The target is a bacterial protein of the bona fide RidA/YjgF/TdcF/RutC subgroup.

Target sequence: MITSGQLPLDPETNAFVEGGIKEQARQSLLNLKQVLEAGGARLDSVLKTTCFLADMEDFAAFNEVYTEVFGTEFPPARSCVEVSRLPKDALVEVEALAVRV

Starting minibinder: MRLVSPELNSNGYTRELLRLAYEALEIYERELREAETPHDREMAEARRMNTLMLIAKGEEELAKEEAAANS

The two are predicted to dock like this:
Amino acid sequence: MITSGQLPLDPETNAFVEGGIKEQARQSLLNLKQVLEAGGARLDSVLKTTCFLADMEDFAAFNEVYTEVFGTEFPPARSCVEVSRLPKDALVEVEALAVRV
Amino acid sequence: MRLVSPELNSNGYTRELLRLAYEALEIYERELREAETPHDREMAEARRMNTLMLIAKGEEELAKEEAAANS
Repeated sequence: MITSGQLPLDPETNAFVEGGIKEQARQSLLNLKQVLEAGGARLDSVLKTTCFLADMEDFAAFNEVYTEVFGTEFPPARSCVEVSRLPKDALVEVEALAVRV
Repeated sequence: MRLVSPELNSNGYTRELLRLAYEALEIYERELREAETPHDREMAEARRMNTLMLIAKGEEELAKEEAAANS
């Protein structure tokens, strides 16, 4: 399955979570997990992520949160892309290619 | 737009990853053709280019695996 890009939207408030890149990354990755599970996949069945950043200088902070979620032993393949702007000035957006389990 | 080379996982999923990547490429090429705003075009181009880089790297890795198996 291919997910849509997950923005740091809090499903309870319908607004982006408060905070910077780490808070937004946590929410985007939580949203990704929920979409994966709804589609019959899991975080551990993700083969590849694509991570869009508004500013590549945020990469180190983003990566701290990312590695908490995926671990460091057998993470999925990953691409990181800096784009001019994300929807609603989000700091991060994450999409995935995953196998259904 | 700044792209970084994909980091591949070497745990034996390369064929399945390539299958998904080729499917994704068709979707992103359609999105690029249908893009109506500069933002949509930038996002579709980023996804397409990144998918092409992934395919190239995955095919290279698969060729190395086949050469090793035949040695």

None of these binders was made or tested, so every structure and binding effect below is a prediction.

Round 1 tried R47W, which was predicted to impair binding. In the starting design, the initial reference, Arg47 on the binder's second helix lay against the target's Phe52 and formed salt bridges with Glu93 and Glu95. With tryptophan there, the binder could not be placed reliably. A bulky, neutral ring cannot pair with carboxylates as arginine does, which probably explains the loss.

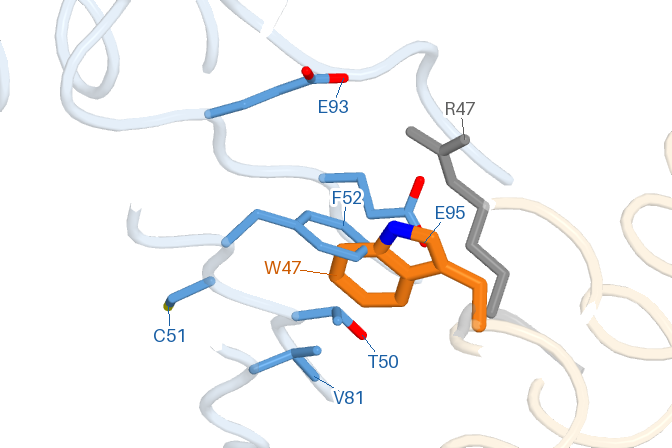
R47W overlaid on the reference pose near target Phe52, Glu93 and Glu95, with the old side chain gray, the new one orange and target residues blue. Throughout, dashed lines are the polar contacts of just the one model drawn; the discussion ignores those that don't recur across predictions.

Round 2 combined V4F and M43Y, and the variant was less likely to bind, by the model. Val4 on the binder's strand had made a backbone hydrogen bond to target Cys80, while Met43 on the second helix had nestled among target Phe52, Val83 and Leu86. No dependable binding mode emerged. Either ring could have crowded its site, but their effects could not be separated.

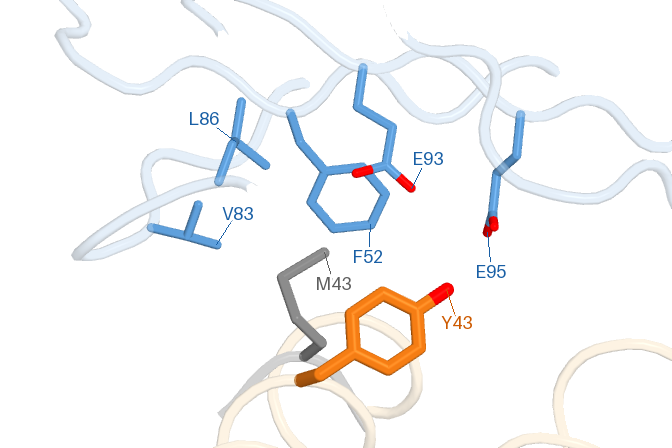
M43Y overlaid on the reference pose, beside target Phe52, Val83 and Leu86.

In round 3, R2N with M43F was predicted to destabilize the complex, whose geometry became uncertain. The binder's Arg2 had bonded to target Glu82 through the backbone, which asparagine could in principle also do. Suspicion therefore fell more on the rigid phenylalanine replacing a flexible methionine in the hydrophobic patch, although neither change was tried alone.

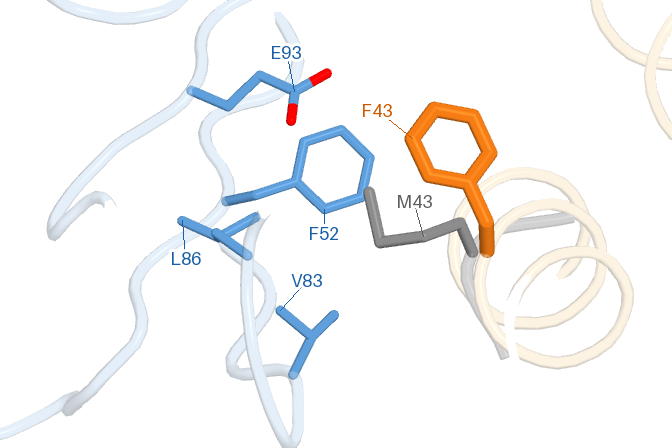
M43F on the reference pose, with target Phe52, Val83, Leu86 and Glu93.

Round 4 paired V4I with S5E on the binder's strand and was predicted to be neutral. Isoleucine kept the backbone bond to target Cys80 and extended to Met56 and Phe59, and binder Met1 picked up target Val81. Position 5 only grazed target Arg78 with either side chain. The added contacts brought no net advantage, so the reference stayed.

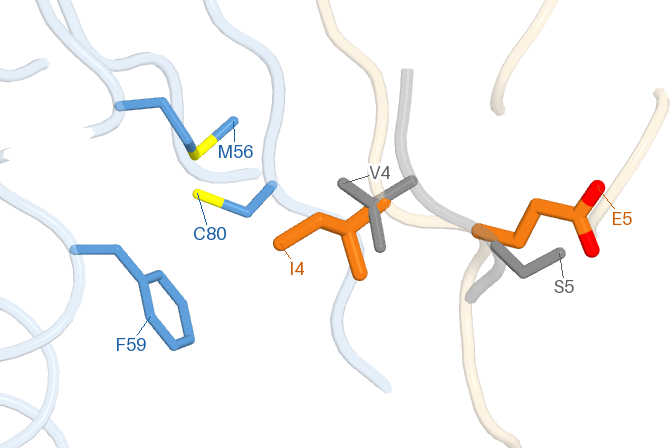
V4I and S5E, with target Met56, Phe59 and Cys80.

The round 5 variant, A24Y plus Y28F on the first helix, was predicted to bind more weakly. Binder Ala24 had rested against target Ile2, and binder Tyr28 had hydrogen-bonded to target Glu95. The variant had no trustworthy placement. Phenylalanine lacks the hydroxyl for that bond, and tyrosine needs much more room than alanine, so either substitution might have been responsible.

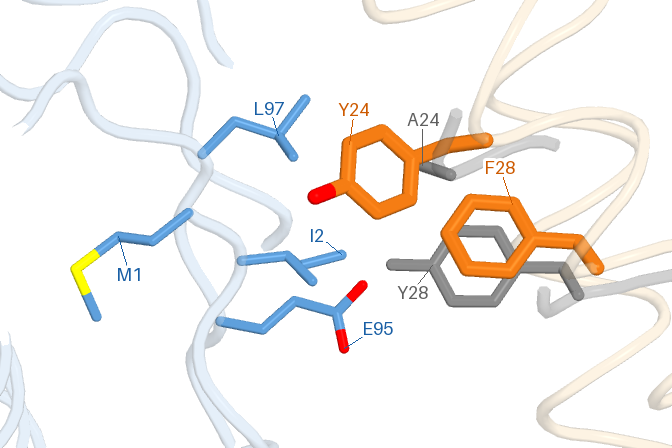
A24Y and Y28F near target Met1, Ile2, Glu95 and Leu97.

Round 6 introduced E7Q and R47F, a pair predicted to be deleterious. The binder's Glu7 had made a backbone bond to target Arg78, something glutamine should also manage. Phenylalanine at 47, however, could not replace the salt bridges to target Glu93 and Glu95. That seemed the likelier cause, though the modelled complex was too uncertain to inspect.

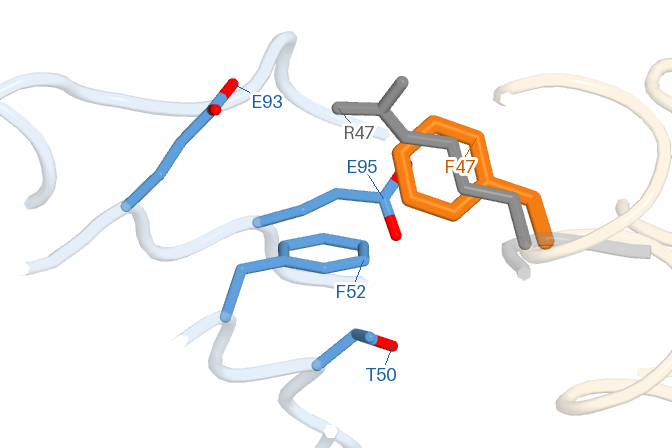
R47F beside target Thr50, Phe52, Glu93 and Glu95.

A24M and R47L, in round 7, were predicted to impair binding. Again the binder found no well-defined position. Leucine is smaller than the aromatics tried at 47 but equally uncharged, consistent with the target's glutamates needing a positive partner. Methionine at 24 may also have been too large beside target Ile2.

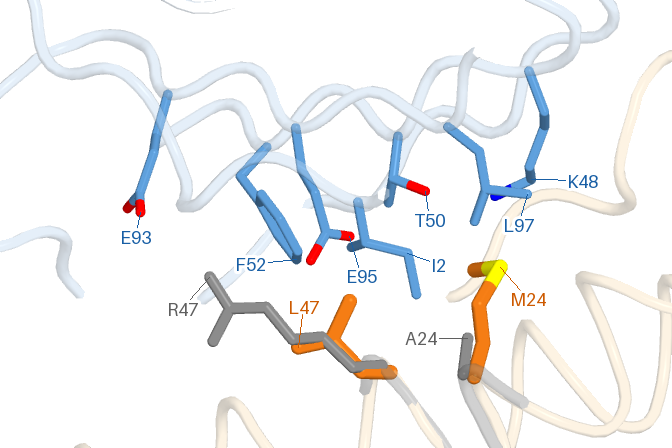
R47L and A24M, with target residues including Ile2, Phe52, Glu93 and Glu95.

Round 8 made R2K alone, with little predicted effect on binding. Lysine preserved the backbone hydrogen bond from the binder's strand to target Glu82. A main-chain contact would be expected to tolerate an exchange between long, positive side chains. The substitution was not kept.

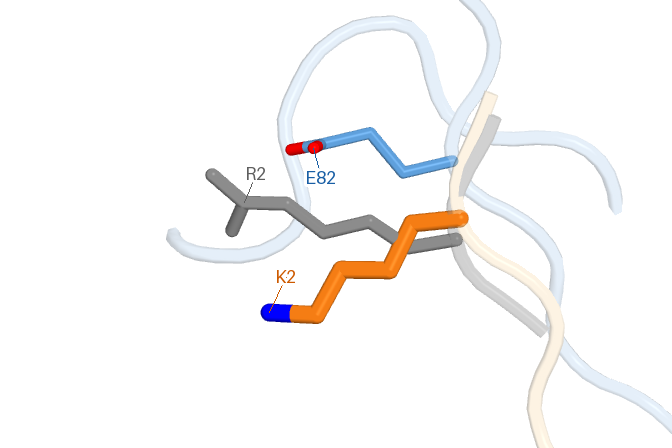
R2K next to target Glu82.

In round 9, N9M was predicted to be neutral as well. Asn9, in the loop after the binder's strand, had skimmed target Pro75, Pro76 and Ala77, whereas methionine leaned on target Leu47. A new hydrophobic contact from this loop was apparently not enough to matter, and the reference stood.

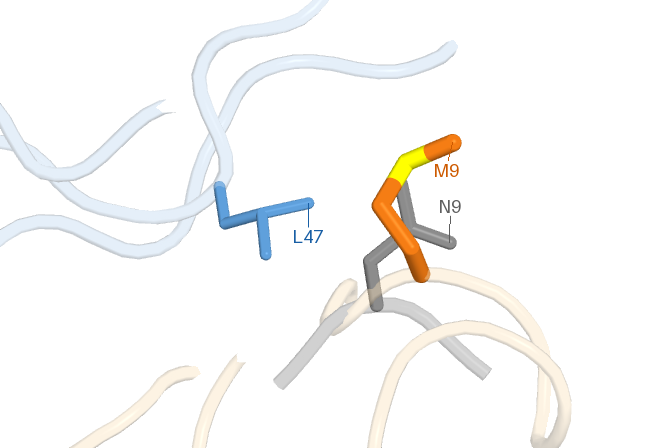
N9M and target Leu47, with the old binder superimposed on the new pose.

Round 10 tested M43L by itself, and the model rated the variant less likely to bind. Methionine's fit against target Phe52, Val83 and Leu86 gave way to an unresolved binding mode. Leucine is similarly hydrophobic but branched and shorter in reach. Together with the tyrosine and phenylalanine variants, this suggested that the patch suits a slender, flexible chain.

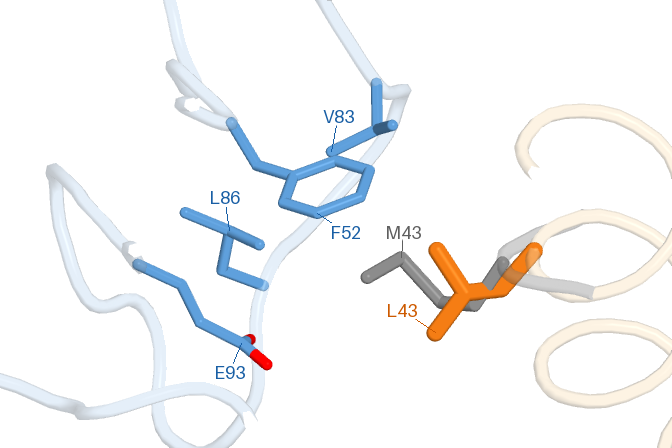
M43L overlaid on the reference pose, among target Phe52, Val83 and Leu86.

Round 11 brought L8Q and Y28P, which together were predicted to destabilize the complex. Leu8 in the binder's loop had only brushed target Ala77, while Tyr28 had supplied the hydrogen bond to target Glu95. No reliable arrangement was found. Proline removes that bonding group and tends to disrupt helices, making it the more plausible culprit.

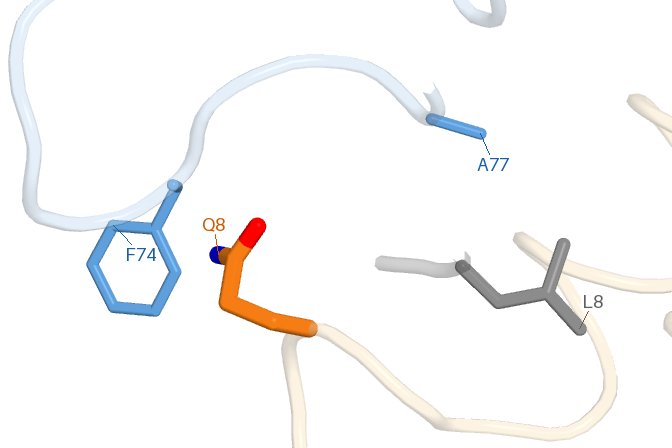
L8Q on the reference pose, near target Phe74 and Ala77.

Y13V with R47K, in round 12, left predicted binding about the same and was not adopted. Binder Lys47 retained contact with target Phe52 and the salt bridge to Glu95, though not the one to Glu93. Binder Val13 lost tyrosine's contact with target Leu47. Elsewhere, binder Tyr28 settled against Glu95 and binder Asn50 lost its bond to target Thr50. Lysine was the only replacement at 47 seen in a tolerated variant, pointing to charge as the main requirement.

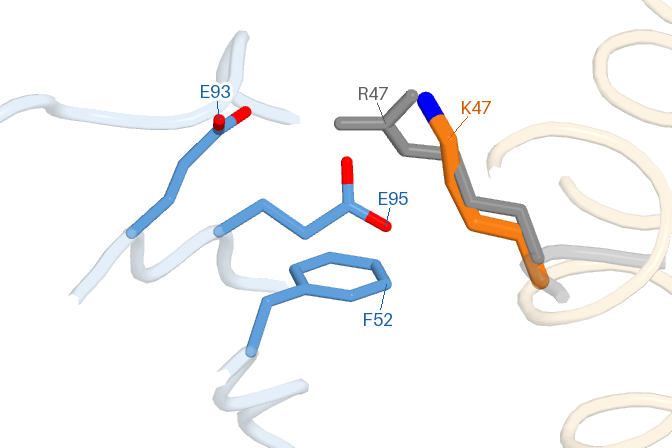
R47K with target Phe52, Glu93 and Glu95.

Round 13 put L20V and I27Q into the first helix and was predicted to be neutral, so neither was retained. Valine kept leucine's contact with target Leu97 and added Leu47, while position 27 remained at the fringe of target Ile2. Binder Ala24 also reached Leu97, and binder Asn50 lost its bond to target Thr50. These small shifts may have cancelled out.

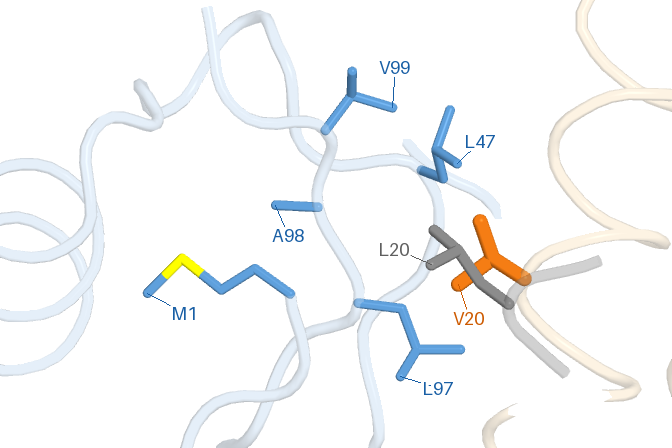
L20V near target Leu47, Leu97, Ala98 and Val99.

With P6F, in round 14, the binder was predicted to bind far more tightly. Pro6 on its strand had made only glancing contact with target Arg78 and Ser79, whereas phenylalanine lay against Ser79. Binder Val4 gained target Phe59, Val81 and Glu82, although binder Leu3, Leu17 and Asn50 lost contacts with target Val81, Lys48 and Thr50, respectively. Proline has a constrained backbone and no amide hydrogen, so removing it may have helped the strands pair, in addition to what the ring contributed. This variant became the reference.

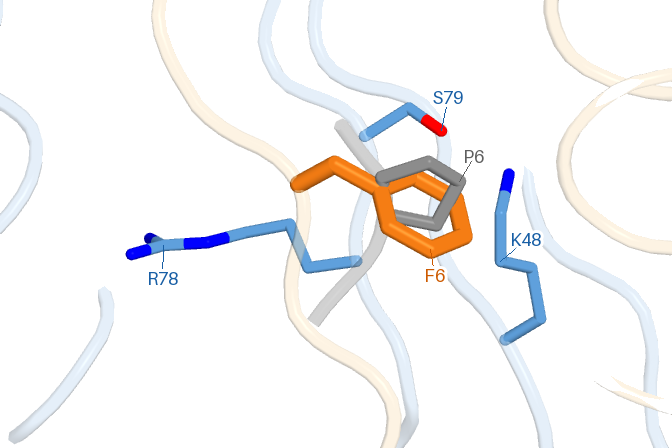
P6F beside target Lys48, Arg78 and Ser79.

Round 15 added Y13K and N50D and was predicted to improve binding further. Asn50 on the binder's second helix had merely rested on target Ser79. Aspartate formed a salt bridge with target Lys48 and hydrogen bonds to Thr50 and Ser79. Binder Lys13 kept tyrosine's contact with target Leu47, while binder Glu16 lost its own. A carboxylate suits a site lined with an amine and hydroxyls, so N50D offered the clearer explanation, but it was not isolated. Both substitutions were carried forward.

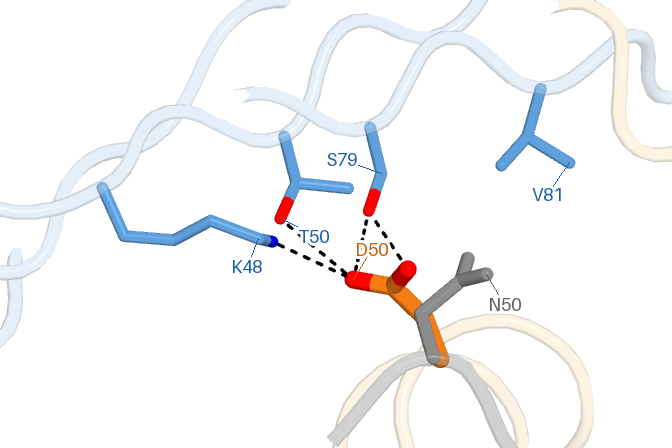
N50D among target Lys48, Thr50, Ser79 and Val81.

In round 16, L20V with A21M was predicted to be strongly deleterious. Binder Val20 held on to target Leu97 but lost Ala98, and Met21 pressed against Leu97, which alanine had scarcely reached. Binder Val4, Asn11 and Glu16 even gained contacts with target Met56, Phe74 and Leu47, respectively, so the contacts did not explain so large a drop. Since L20V had been tolerated in round 13, crowding by Met21 was a reasonable guess, although the reference had changed in between.

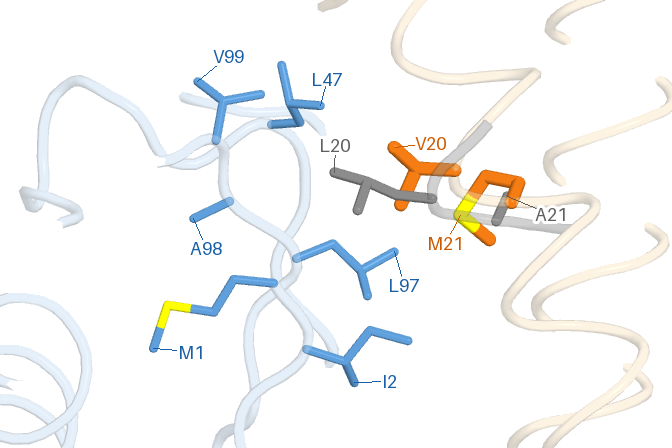
L20V and A21M, with target residues including Leu47, Leu97 and Ala98.

Round 17 combined V4I and L8F, which were predicted to stabilize the complex. Binder Ile4 kept all of valine's contacts and added target Leu53 and Met56, plausibly filling that hydrophobic site better. Phe8, like leucine before it, hardly met target Ala77. Binder Asn9 gained a hydrogen bond to the backbone of target Pro75, and binder Ser5 lost touch with target Phe59. V4I had been neutral alongside S5E, so the gain might have depended on Phe8, on keeping Ser5 or on the substitutions adopted since. Both changes entered the reference.

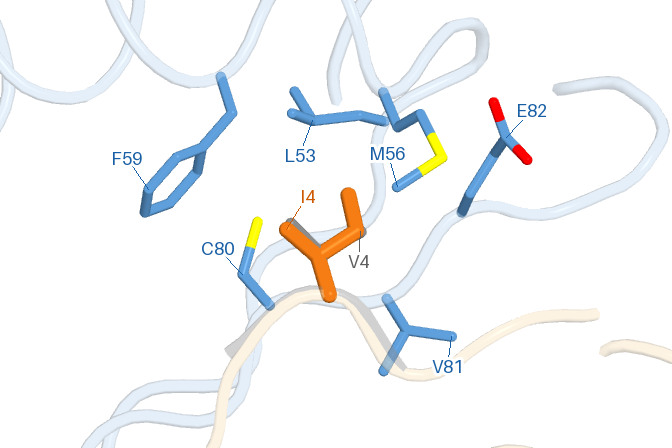
V4I with target Leu53, Met56, Phe59, Cys80, Val81 and Glu82.

Round 18 tried L20R and I27W, giving a variant predicted to bind more weakly. Binder Arg20 touched target Leu47 and Leu97 but gave up Ala98, and Trp27 found no lasting partner in place of isoleucine's faint contact with target Ile2. Binder Leu17, Glu42 and Met43 also lost packing against target Leu47, Ser84 and Leu86, respectively. A charge on this nonpolar surface may have shifted the helices, though the tryptophan could not be ruled out.

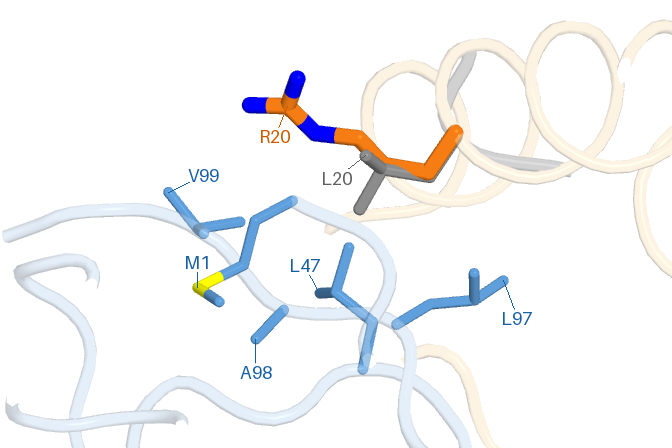
L20R near target Leu47, Leu97, Ala98 and Val99.

The best design overall was the round 17 variant, carrying V4I, P6F, L8F, Y13K and N50D. It was predicted to bind far more tightly than the start, with a confidently modelled interface.

Final sequence: MRLISFEFNSNGKTRELLRLAYEALEIYERELREAETPHDREMAEARRMDTLMLIAKGEEELAKEEAAANS

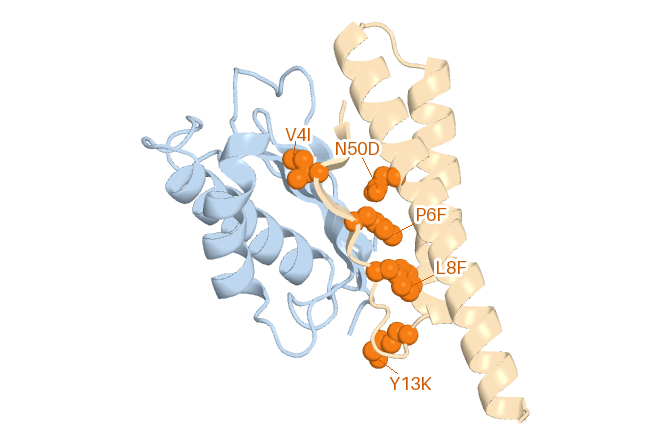
The final complex, with the target pale blue, the binder pale orange and side chains that differ from the start as orange spheres.

For this target, the predictions favored a binder strand that pairs its backbone with target Arg78, Cys80 and Glu82. Phenylalanine in place of proline at binder position 6 was the clearest single gain, and position 4 suited valine or isoleucine facing target Met56 and Phe59. On the second helix, they favored complementary charges: arginine or lysine at 47 for the target's Glu93 and Glu95 patch, and probably aspartate at 50 for its Lys48, Thr50 and Ser79. Methionine fared best at 43, against target Phe52, Val83 and Leu86. On the first helix, the better designs kept leucine at 20 against target Leu97, alanines at 21 and 24, and tyrosine at 28 bonded to target Glu95.

The predictions argued against an uncharged residue at binder position 47 and a branched or aromatic one at 43. Less certainly, because the evidence came from paired substitutions, they also disfavored an aromatic at 4, arginine at 20, extra bulk at 21 or 24, and the loss of Tyr28.